# Designing a helical minibinder against a DUF4304 protein

A lone glutamate stands out on the strands that form the floor of this site, a negative charge among small and mostly nonpolar side chains, with aromatic residues around the rim. It belongs to the target, a bacterial DUF4304 domain-containing protein. All structures and outcomes here were predicted by computer and judged at the binding interface, with nothing measured.

Target sequence: MNFNEAMQMLGTKLQGKYGHLGFKYKKSDKTLTRHSKNFTYMIAFSSFGGNTKDSISIEVCYIINTRPYDPYGYAKPDINTQPLFYSLRDNEIYLDIGNEEKINNTFEIVCQWMDKILIPKMNELCATE

Starting binder, 63 residues: MSLREEVRIIRGYIFVAIIQLKTHKKAVSGIDKKEAKRAKKLIKQLKKLKKKLAKVEIELRNN

Folding the sequences together gives this model.
């Protein structure tokens, strides 16, 4: 199973659980994305490379941008853009999608992270709309 | 904070930077092709750096 196939499985599982909130997995970008009135909430996935037979190491982050996106707007980094391990304050979390068992384990970690970190932030921001 | 942790944080924010540059590149591609081309070059360089830092991170984790 290659990176693209493994990501499709993970992305489909996440869309299945969070689709009711408006999240859609976008295969071309390797993102799980939701648009609200004023914000775009994006979860991005990438491989490190160096994959083996049963190991596909990935990293995950979230990015919250205002809508509409202004490429010439005055922007600065803000606290609404963080890697998963950093927002969970756990440097020992390494994610792997190299087989179905590892995909299921990674799915549970990403769900925990979405429930604990991202969805509460979304709810705060949606309350301002 | 250990060196591995520092490297991991830096690499994680390089990933964030890559995604933001891709968003910028897409947004300007129909307006300013020179700027889109510059963004593409920067994305390529950041991807190379991210890969190097991932290797360092793995080495530090194993030691």
């Amino acid at each position: 199973m290659n990176f693209n196939e493994a990501m499709q499985m993970l992305g489909t599982k996440l869309q299945g659980k969070y689709g009711h909130l408006g999240f859609k997995y976008k295969k071309s970008d390797k993102t799980l994305t939701r648009h609200s009135k004023n914000f775009t909430y994006m979860i991005a996935f990438s491989s490190f490379g160096g994959n083996t037979k049963d190991s596909i190491s990935i990293e995950v982050c979230y990015i919250i941008n205002t809508r509409p996106y202004d490429p010439y707007g005055y922007a600065k980094p803000d606290i609404n853009t963080q890697p998963l391990f950093y927002s969970l304050r756990d440097n020992e979390i390494y994610l792997d999608i190299g087989n179905e068992e590892k995909i299921n384990n990674t799915f549970e970690i990403v769900c925990q992270w979405m429930d604990k970190i991202l969805i509460p932030k979304m709810n705060e921001l949606c309350a301002t709309e | 904070m250990s060196l591995r942790e520092e490297v991991r944080i830096i690499r994680g924010y390089i990933f964030v930077a890559i995604i933001q540059l891709k968003t910028h590149k897409k947004a300007v591609s129909g307006i300013d092709k020179k700027e889109a081309k510059r963004a593409k070059k920067l994305i390529k360089q950041l991807k190379k750096l991210k890969k190097k830092l991932a290797k360092v991170e793995i080495e530090l984790r194993n030691n």

The binder's first helix lay across the strand face that carries this glutamate, E59. It ran from the target's N91–Y94 loop at one end to the Y69–Y72 loop at the other, while the second helix touched the target's F48, E59, Y72 and Y94. Mutations always refer to the binder, and each candidate was made from, and compared with, the parent, the best design up to that point.

## 1. R8W+F15Y

R8W+F15Y ranked far worse than the starting design. Binder R8 had lain against target F85 and Y94 and hydrogen-bonded to the backbone of N91 and I93; tryptophan traded all this for contact with Y86. Y15 stayed on the strands and added backbone hydrogen bonds at target A44, F45 and S46. Losing the arginine's hold on the loop was a plausible cause, though the two mutations were not separated.

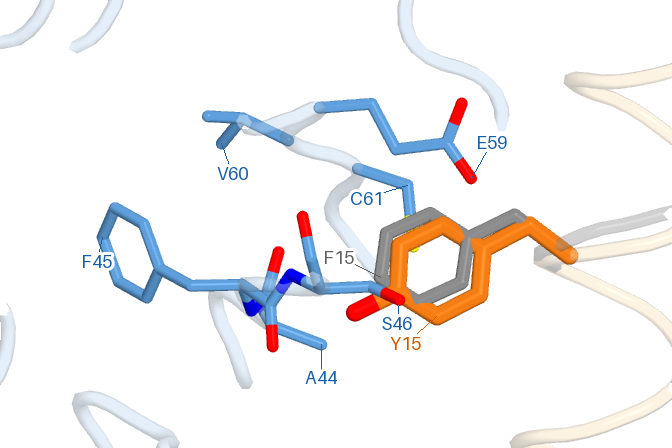
F15Y beside target A44, F45, S46, E59, V60 and C61, with the old side chain gray, the new one orange and target residues blue. These views use one predicted model apiece and draw its polar contacts as dashes; the discussion ignores those that don't recur across predictions.

## 2. F15L+E35R+E57M

Predicted affinity was lower with F15L+E35R+E57M. The smaller leucine kept target S46, E59 and C61 but no longer reached A44, F45 or V60. R35 and M57 gave up hydrogen bonds to target Y72 and Y94, respectively, with methionine turning to F48. Binder R4 also lost its polar links to the N91–Y94 loop, so the cost could have arisen in several places.

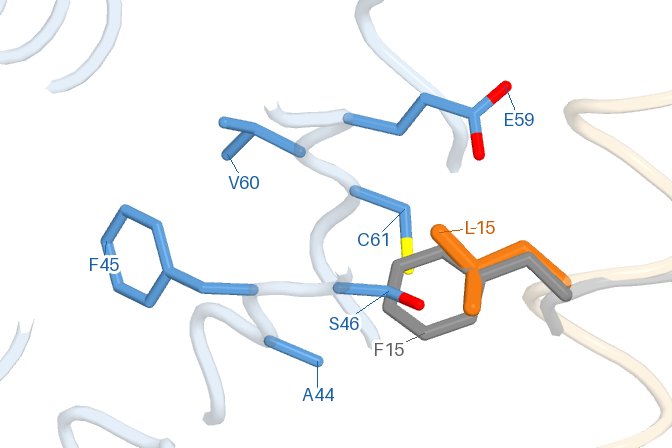
F15L with target A44, F45, S46, E59, V60 and C61.

## 3. F15I+Q20N

F15I+Q20N gave a far lower predicted affinity. Of the phenylalanine's target partners, isoleucine retained only E59 and C61. Asparagine, a carbon shorter than glutamine, lost the hydrogen bond to target N65. Both replacements seemed to lack the reach of the originals.

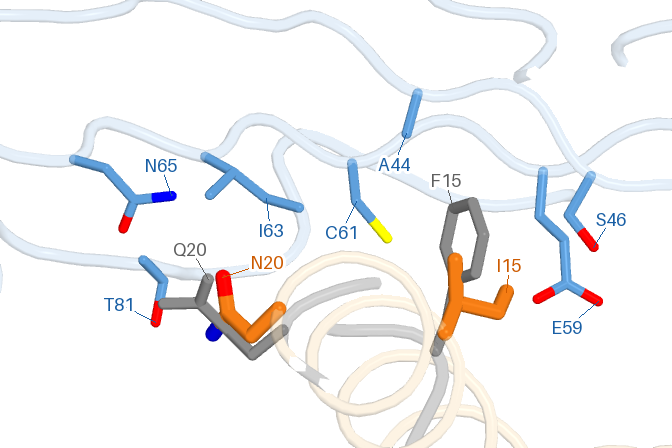
F15I and Q20N among target A44, S46, E59, C61, I63 and N65.

## 4. R11A+F15L

R11A+F15L ranked about level with the parent, which was retained. Alanine still touched target F48 but could not keep R11's salt bridge to E59, and leucine again covered less of the strands. Binder E5 and R8 found new contacts, perhaps in compensation. Evidently neither that salt bridge nor the aromatic ring was indispensable.

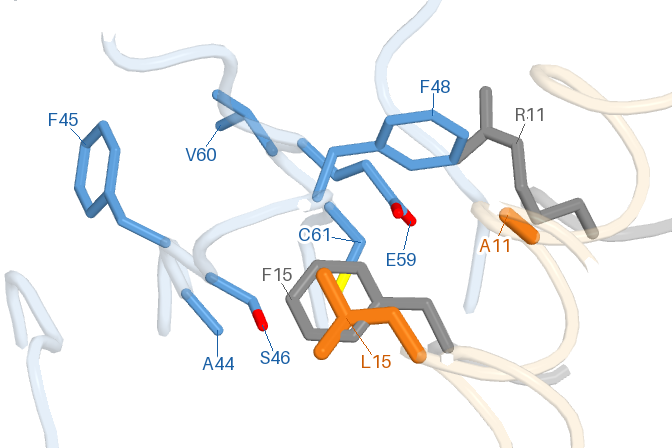
F15L and R11A near target A44, S46, F48, E59 and C61.

## 5. R11S+T23V

R11S+T23V ranked better and became the parent. Serine gave up the salt bridge to target E59 and only grazed F48. Valine, shaped like threonine but with a methyl in place of the hydroxyl, kept target Y69 and added M42, while binder V16 and Q20 gained contact with I63. A better fit to this nonpolar patch may have explained the gain, although serine could have contributed.

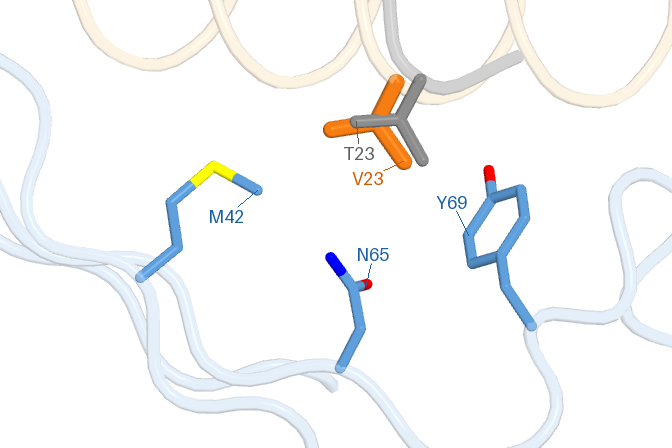
T23V beside target M42, N65 and Y69.

## 6. G12Q+V23M

With G12Q+V23M, predicted affinity was lower. Glutamine reached target E59, P83 and F85, which glycine had hardly met, and methionine kept valine's partners, M42 and Y69. However, binder V16 and Q20 lost target I63, and Q20's hydrogen bond to N65 disappeared. The larger side chains may have propped the helix away from the strands.

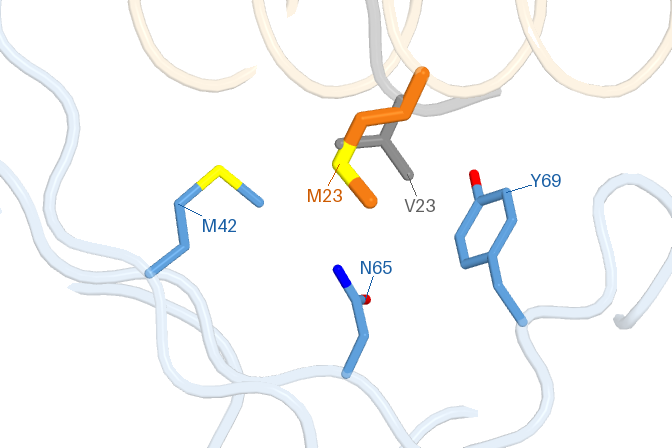
V23M with target M42, N65 and Y69.

## 7. F15H+Q20M

F15H+Q20M ranked worse. Histidine hydrogen-bonded to target S46 but lost E59 and V60. Methionine found no lasting partner where glutamine had touched target I63 and bonded to N65, and binder V23 slipped off M42. The new polar contact apparently did not offset these losses.

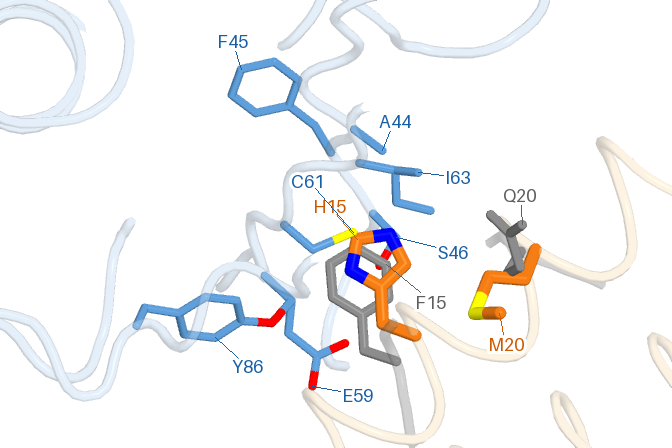
F15H and Q20M with target A44, F45, S46, E59, C61 and I63.

## 8. I19V+E35D+K50A

Predicted affinity was higher for I19V+E35D+K50A, and all three mutations were carried forward. Valine kept isoleucine's contacts with target A44 and I63. D35 hydrogen-bonded to target Y72, which E35 had no longer held in the parent. A50 rested against target F48 and gave up lysine's salt bridge to E59, which now paired with binder R8. This exchange may have favored a better seating of the first helix, but no mutation was tested alone.

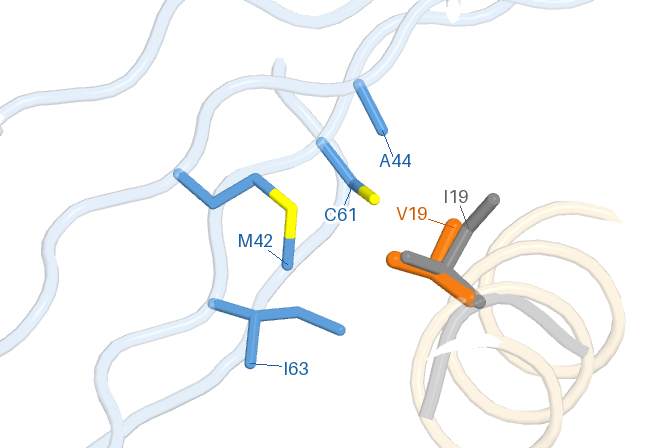
I19V beside target M42, A44, C61 and I63.

## 9. A27I+R61P

A27I+R61P ranked worse than the new parent. Isoleucine added bulk but met the same target residues as alanine, Y69 and P71. Proline lost R61's contact with target Y94, and binder R4 lost its links to E92 and Y94. Proline lacks the backbone NH that a helix needs, so it may have unsettled this end of the interface.

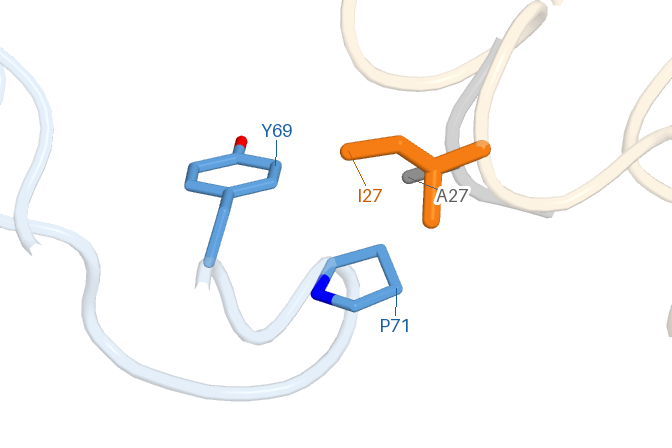
A27I against target Y69 and P71.

## 10. Y13M+F15Q

Y13M+F15Q ranked better and took over as the parent. Methionine largely withdrew from target Q82, P83 and Y86, where tyrosine had rested. Glutamine kept much of the phenylalanine's footprint while hydrogen-bonding to target S46 and the backbone of A44 and E59. Binder Q20 also regained its bond to target N65. Glutamine's flexible amide, both donor and acceptor, plausibly suited the polar groups on these strands, though Y13M could have shared the credit.

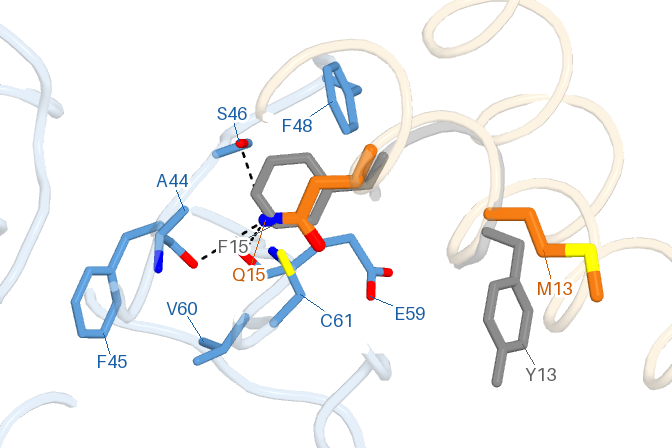
F15Q and Y13M with target A44, S46, F48, E59, V60 and C61.

## 11. Q15F+A50K

Q15F+A50K, which restored two starting residues, lowered predicted affinity. Phenylalanine still covered target S46, E59, V60 and C61 but could not make glutamine's hydrogen bonds. Lysine left target F48 and re-formed its salt bridge to E59. The result supported Q15 and A50 as a pair and showed that an added salt bridge need not improve a design overall.

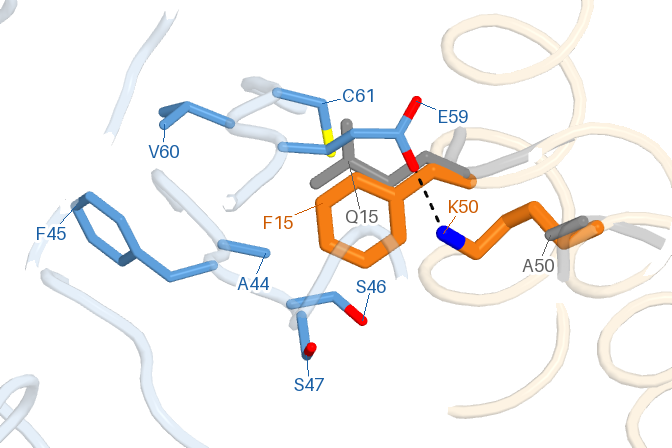
Q15F and A50K near target A44, S46, E59, V60 and C61.

## 12. D32N+D35N+A50V

D32N+D35N+A50V ranked far worse. Neutralizing the binder's loop residue D32 cost a hydrogen bond to target Y72, while D35 had already been marginal there. Valine touched target F48 as alanine had. Farther away, binder Q15 lost its bonds to the target backbone, suggesting a shift in the whole fit that the local contacts did not explain.

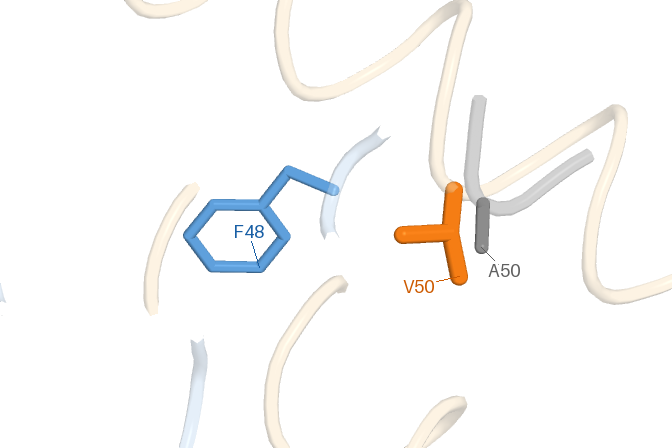
A50V beside target F48.

## 13. Q20I+V23A

Predicted affinity was far lower after Q20I+V23A. Glutamine had touched target I63 and hydrogen-bonded to N65 and Y69; isoleucine could not form those bonds and made only glancing contact. Alanine kept target Y69 but fell short of M42. Together they probably weakened both the polar and the nonpolar grip on this patch.

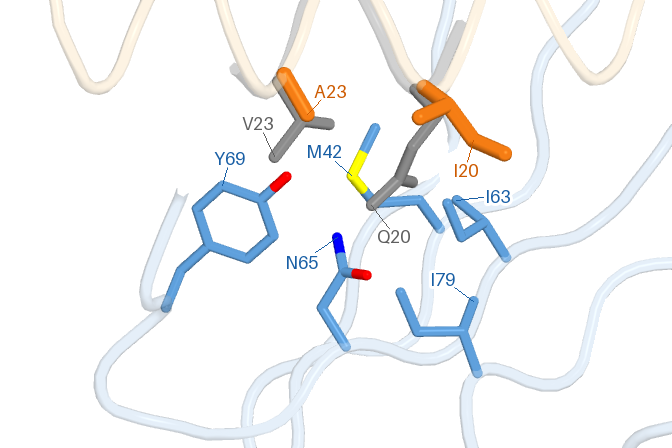
Q20I and V23A with target M42, I63, N65 and Y69.

## 14. R8W+I9V+K51W

R8W+I9V+K51W ranked far worse. W8 lay against target R89 and Y94 but lost the salt bridge to E59 and the backbone bonds to N91 and I93. V9 no longer reached target Y86, and W51 scarcely met F48, which lysine had contacted. As in candidate 1, a large ring seemed a poor substitute for arginine's charge and hydrogen-bond donors.

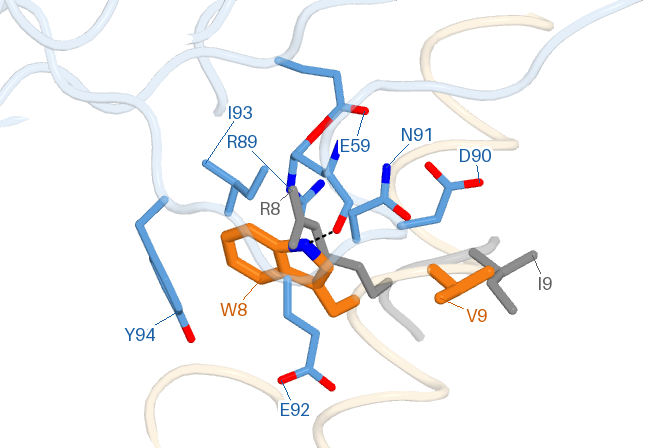
R8W and I9V near target E59, R89, N91, I93 and Y94.

## 15. V16N+A50K+R61I

For V16N+A50K+R61I, predicted affinity was far lower. Asparagine kept target C61 but lost T81, putting a polar group where valine had supplied nonpolar surface. K50 again exchanged target F48 for E59, and I61 lost Y94. Binder R8 and Q15 each lost backbone bonding to the target, so the disruption probably extended beyond the mutated positions.

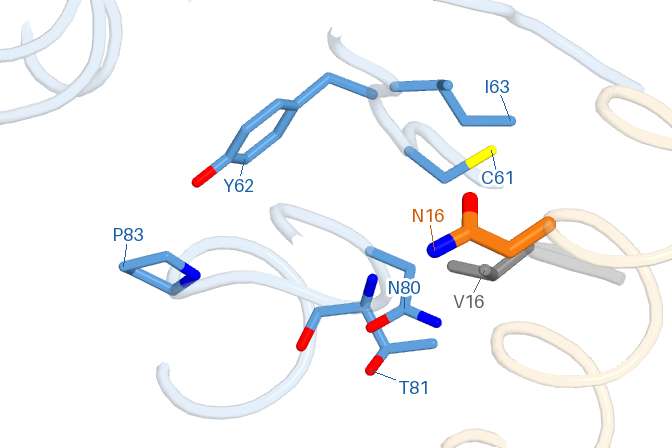
V16N among target C61, I63, T81 and P83.

## 16. G12P+E57S

G12P+E57S ranked worse. Proline reached target P83 and I93, beyond glycine's slight contacts, but placed a likely kink within the first helix. Serine stayed against target Y94 without glutamate's hydrogen bond. Although binder S11 gained bonds to target E59 and Y94, binder R4, E5 and R8 all lost contacts with the N91–Y94 loop, which may have mattered more.

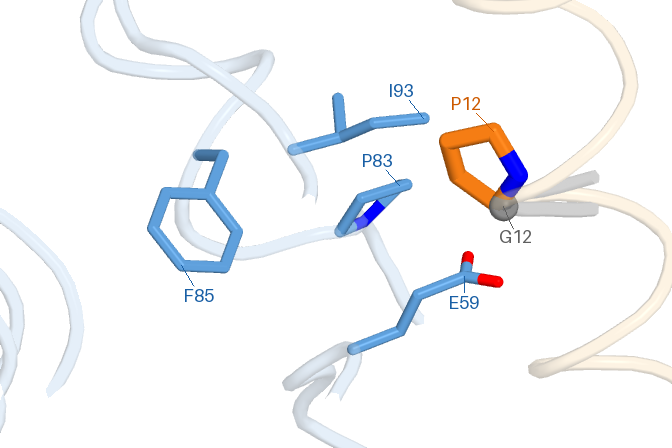
G12P with target E59, P83, F85 and I93.

## 17. R8Y+V28Q+K51E

R8Y+V28Q+K51E had a far lower predicted affinity. Tyrosine abandoned the arginine's entire network and touched only target R89. Q28 drew back from the target's P71 and Y72 rings, and E51 from F48. Binder Q15 also lost its backbone bonds. With both ends of the first helix loosened, no single mutation could be blamed.

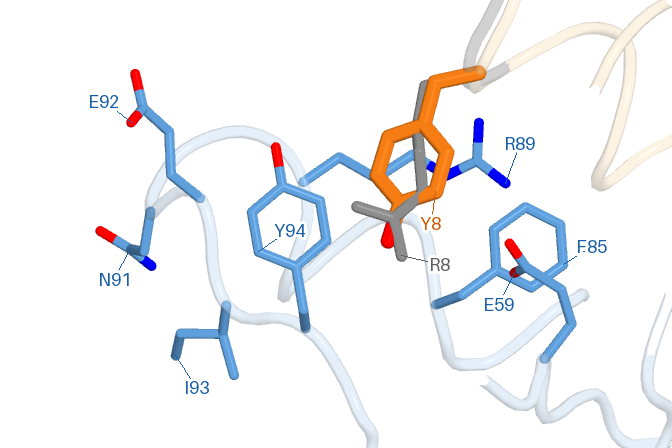
R8Y beside target E59, F85, R89, N91, I93 and Y94.

## 18. R4N+E5P+Q15R

R4N+E5P+Q15R ranked far worse. N4 lost the salt bridge to target E92 and the hydrogen bond to Y94, and P5 only brushed N91. R15 touched target F48 and E59 but formed no salt bridge and none of glutamine's hydrogen bonds. A complementary charge was apparently of little use without suitable geometry.

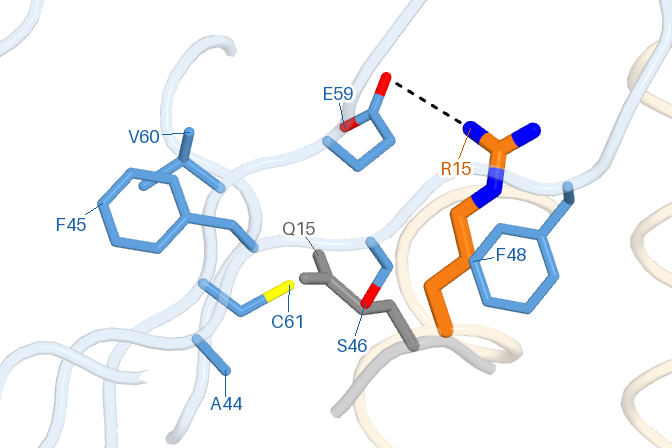
Q15R with target A44, S46, F48, E59, V60 and C61.

## The final design and what the target wants

The best design was candidate 10, carrying R11S+Y13M+F15Q+I19V+T23V+E35D+K50A. It ranked far better than the start, and its interface was predicted with confidence.

Final binder: MSLREEVRIISGMIQVAIVQLKVHKKAVSGIDKKDAKRAKKLIKQLKKLAKKLAKVEIELRNN

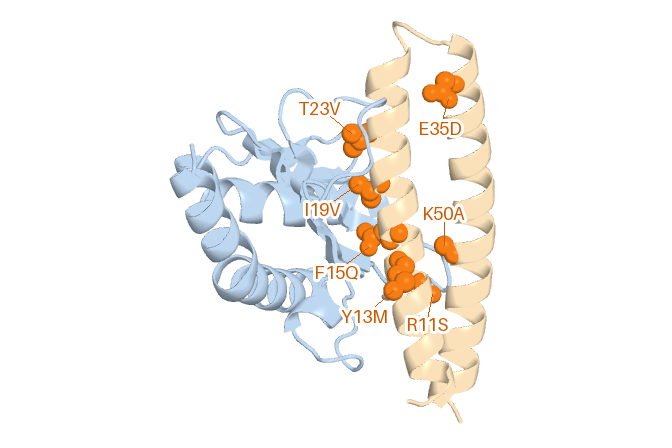
The final complex, with the target pale blue, the binder pale orange and side chains that differ from the start as orange spheres.

Because mutations always came in groups, the preferences at single positions remained inferences. The predictions favored a first helix held by polar side chains at binder positions 8, 15 and 20. Arginine at 8 joined target E59 to the backbone of the N91–Y94 loop, glutamine at 15 bonded to S46 and the strand backbone, and glutamine at 20 reached N65 and Y69. Binder R4, E57 and R61 reinforced the end at target Y94, and D32 held Y72 at the other.

Between these anchors, the predictions favored compact nonpolar residues: valine at 16 against target C61 and T81, at 19 against A44 and I63, at 23 against M42 and Y69, and at 28 against P71 and Y72. Small residues suited binder positions 11, 12, 27 and 50, and target E59 did not need a charged partner at 11 or 50.

The changes to avoid, judging by the lower-ranked candidates, were aromatic rings at 8, loss of glutamine at 15 or 20, added bulk at 12, and prolines within the helices.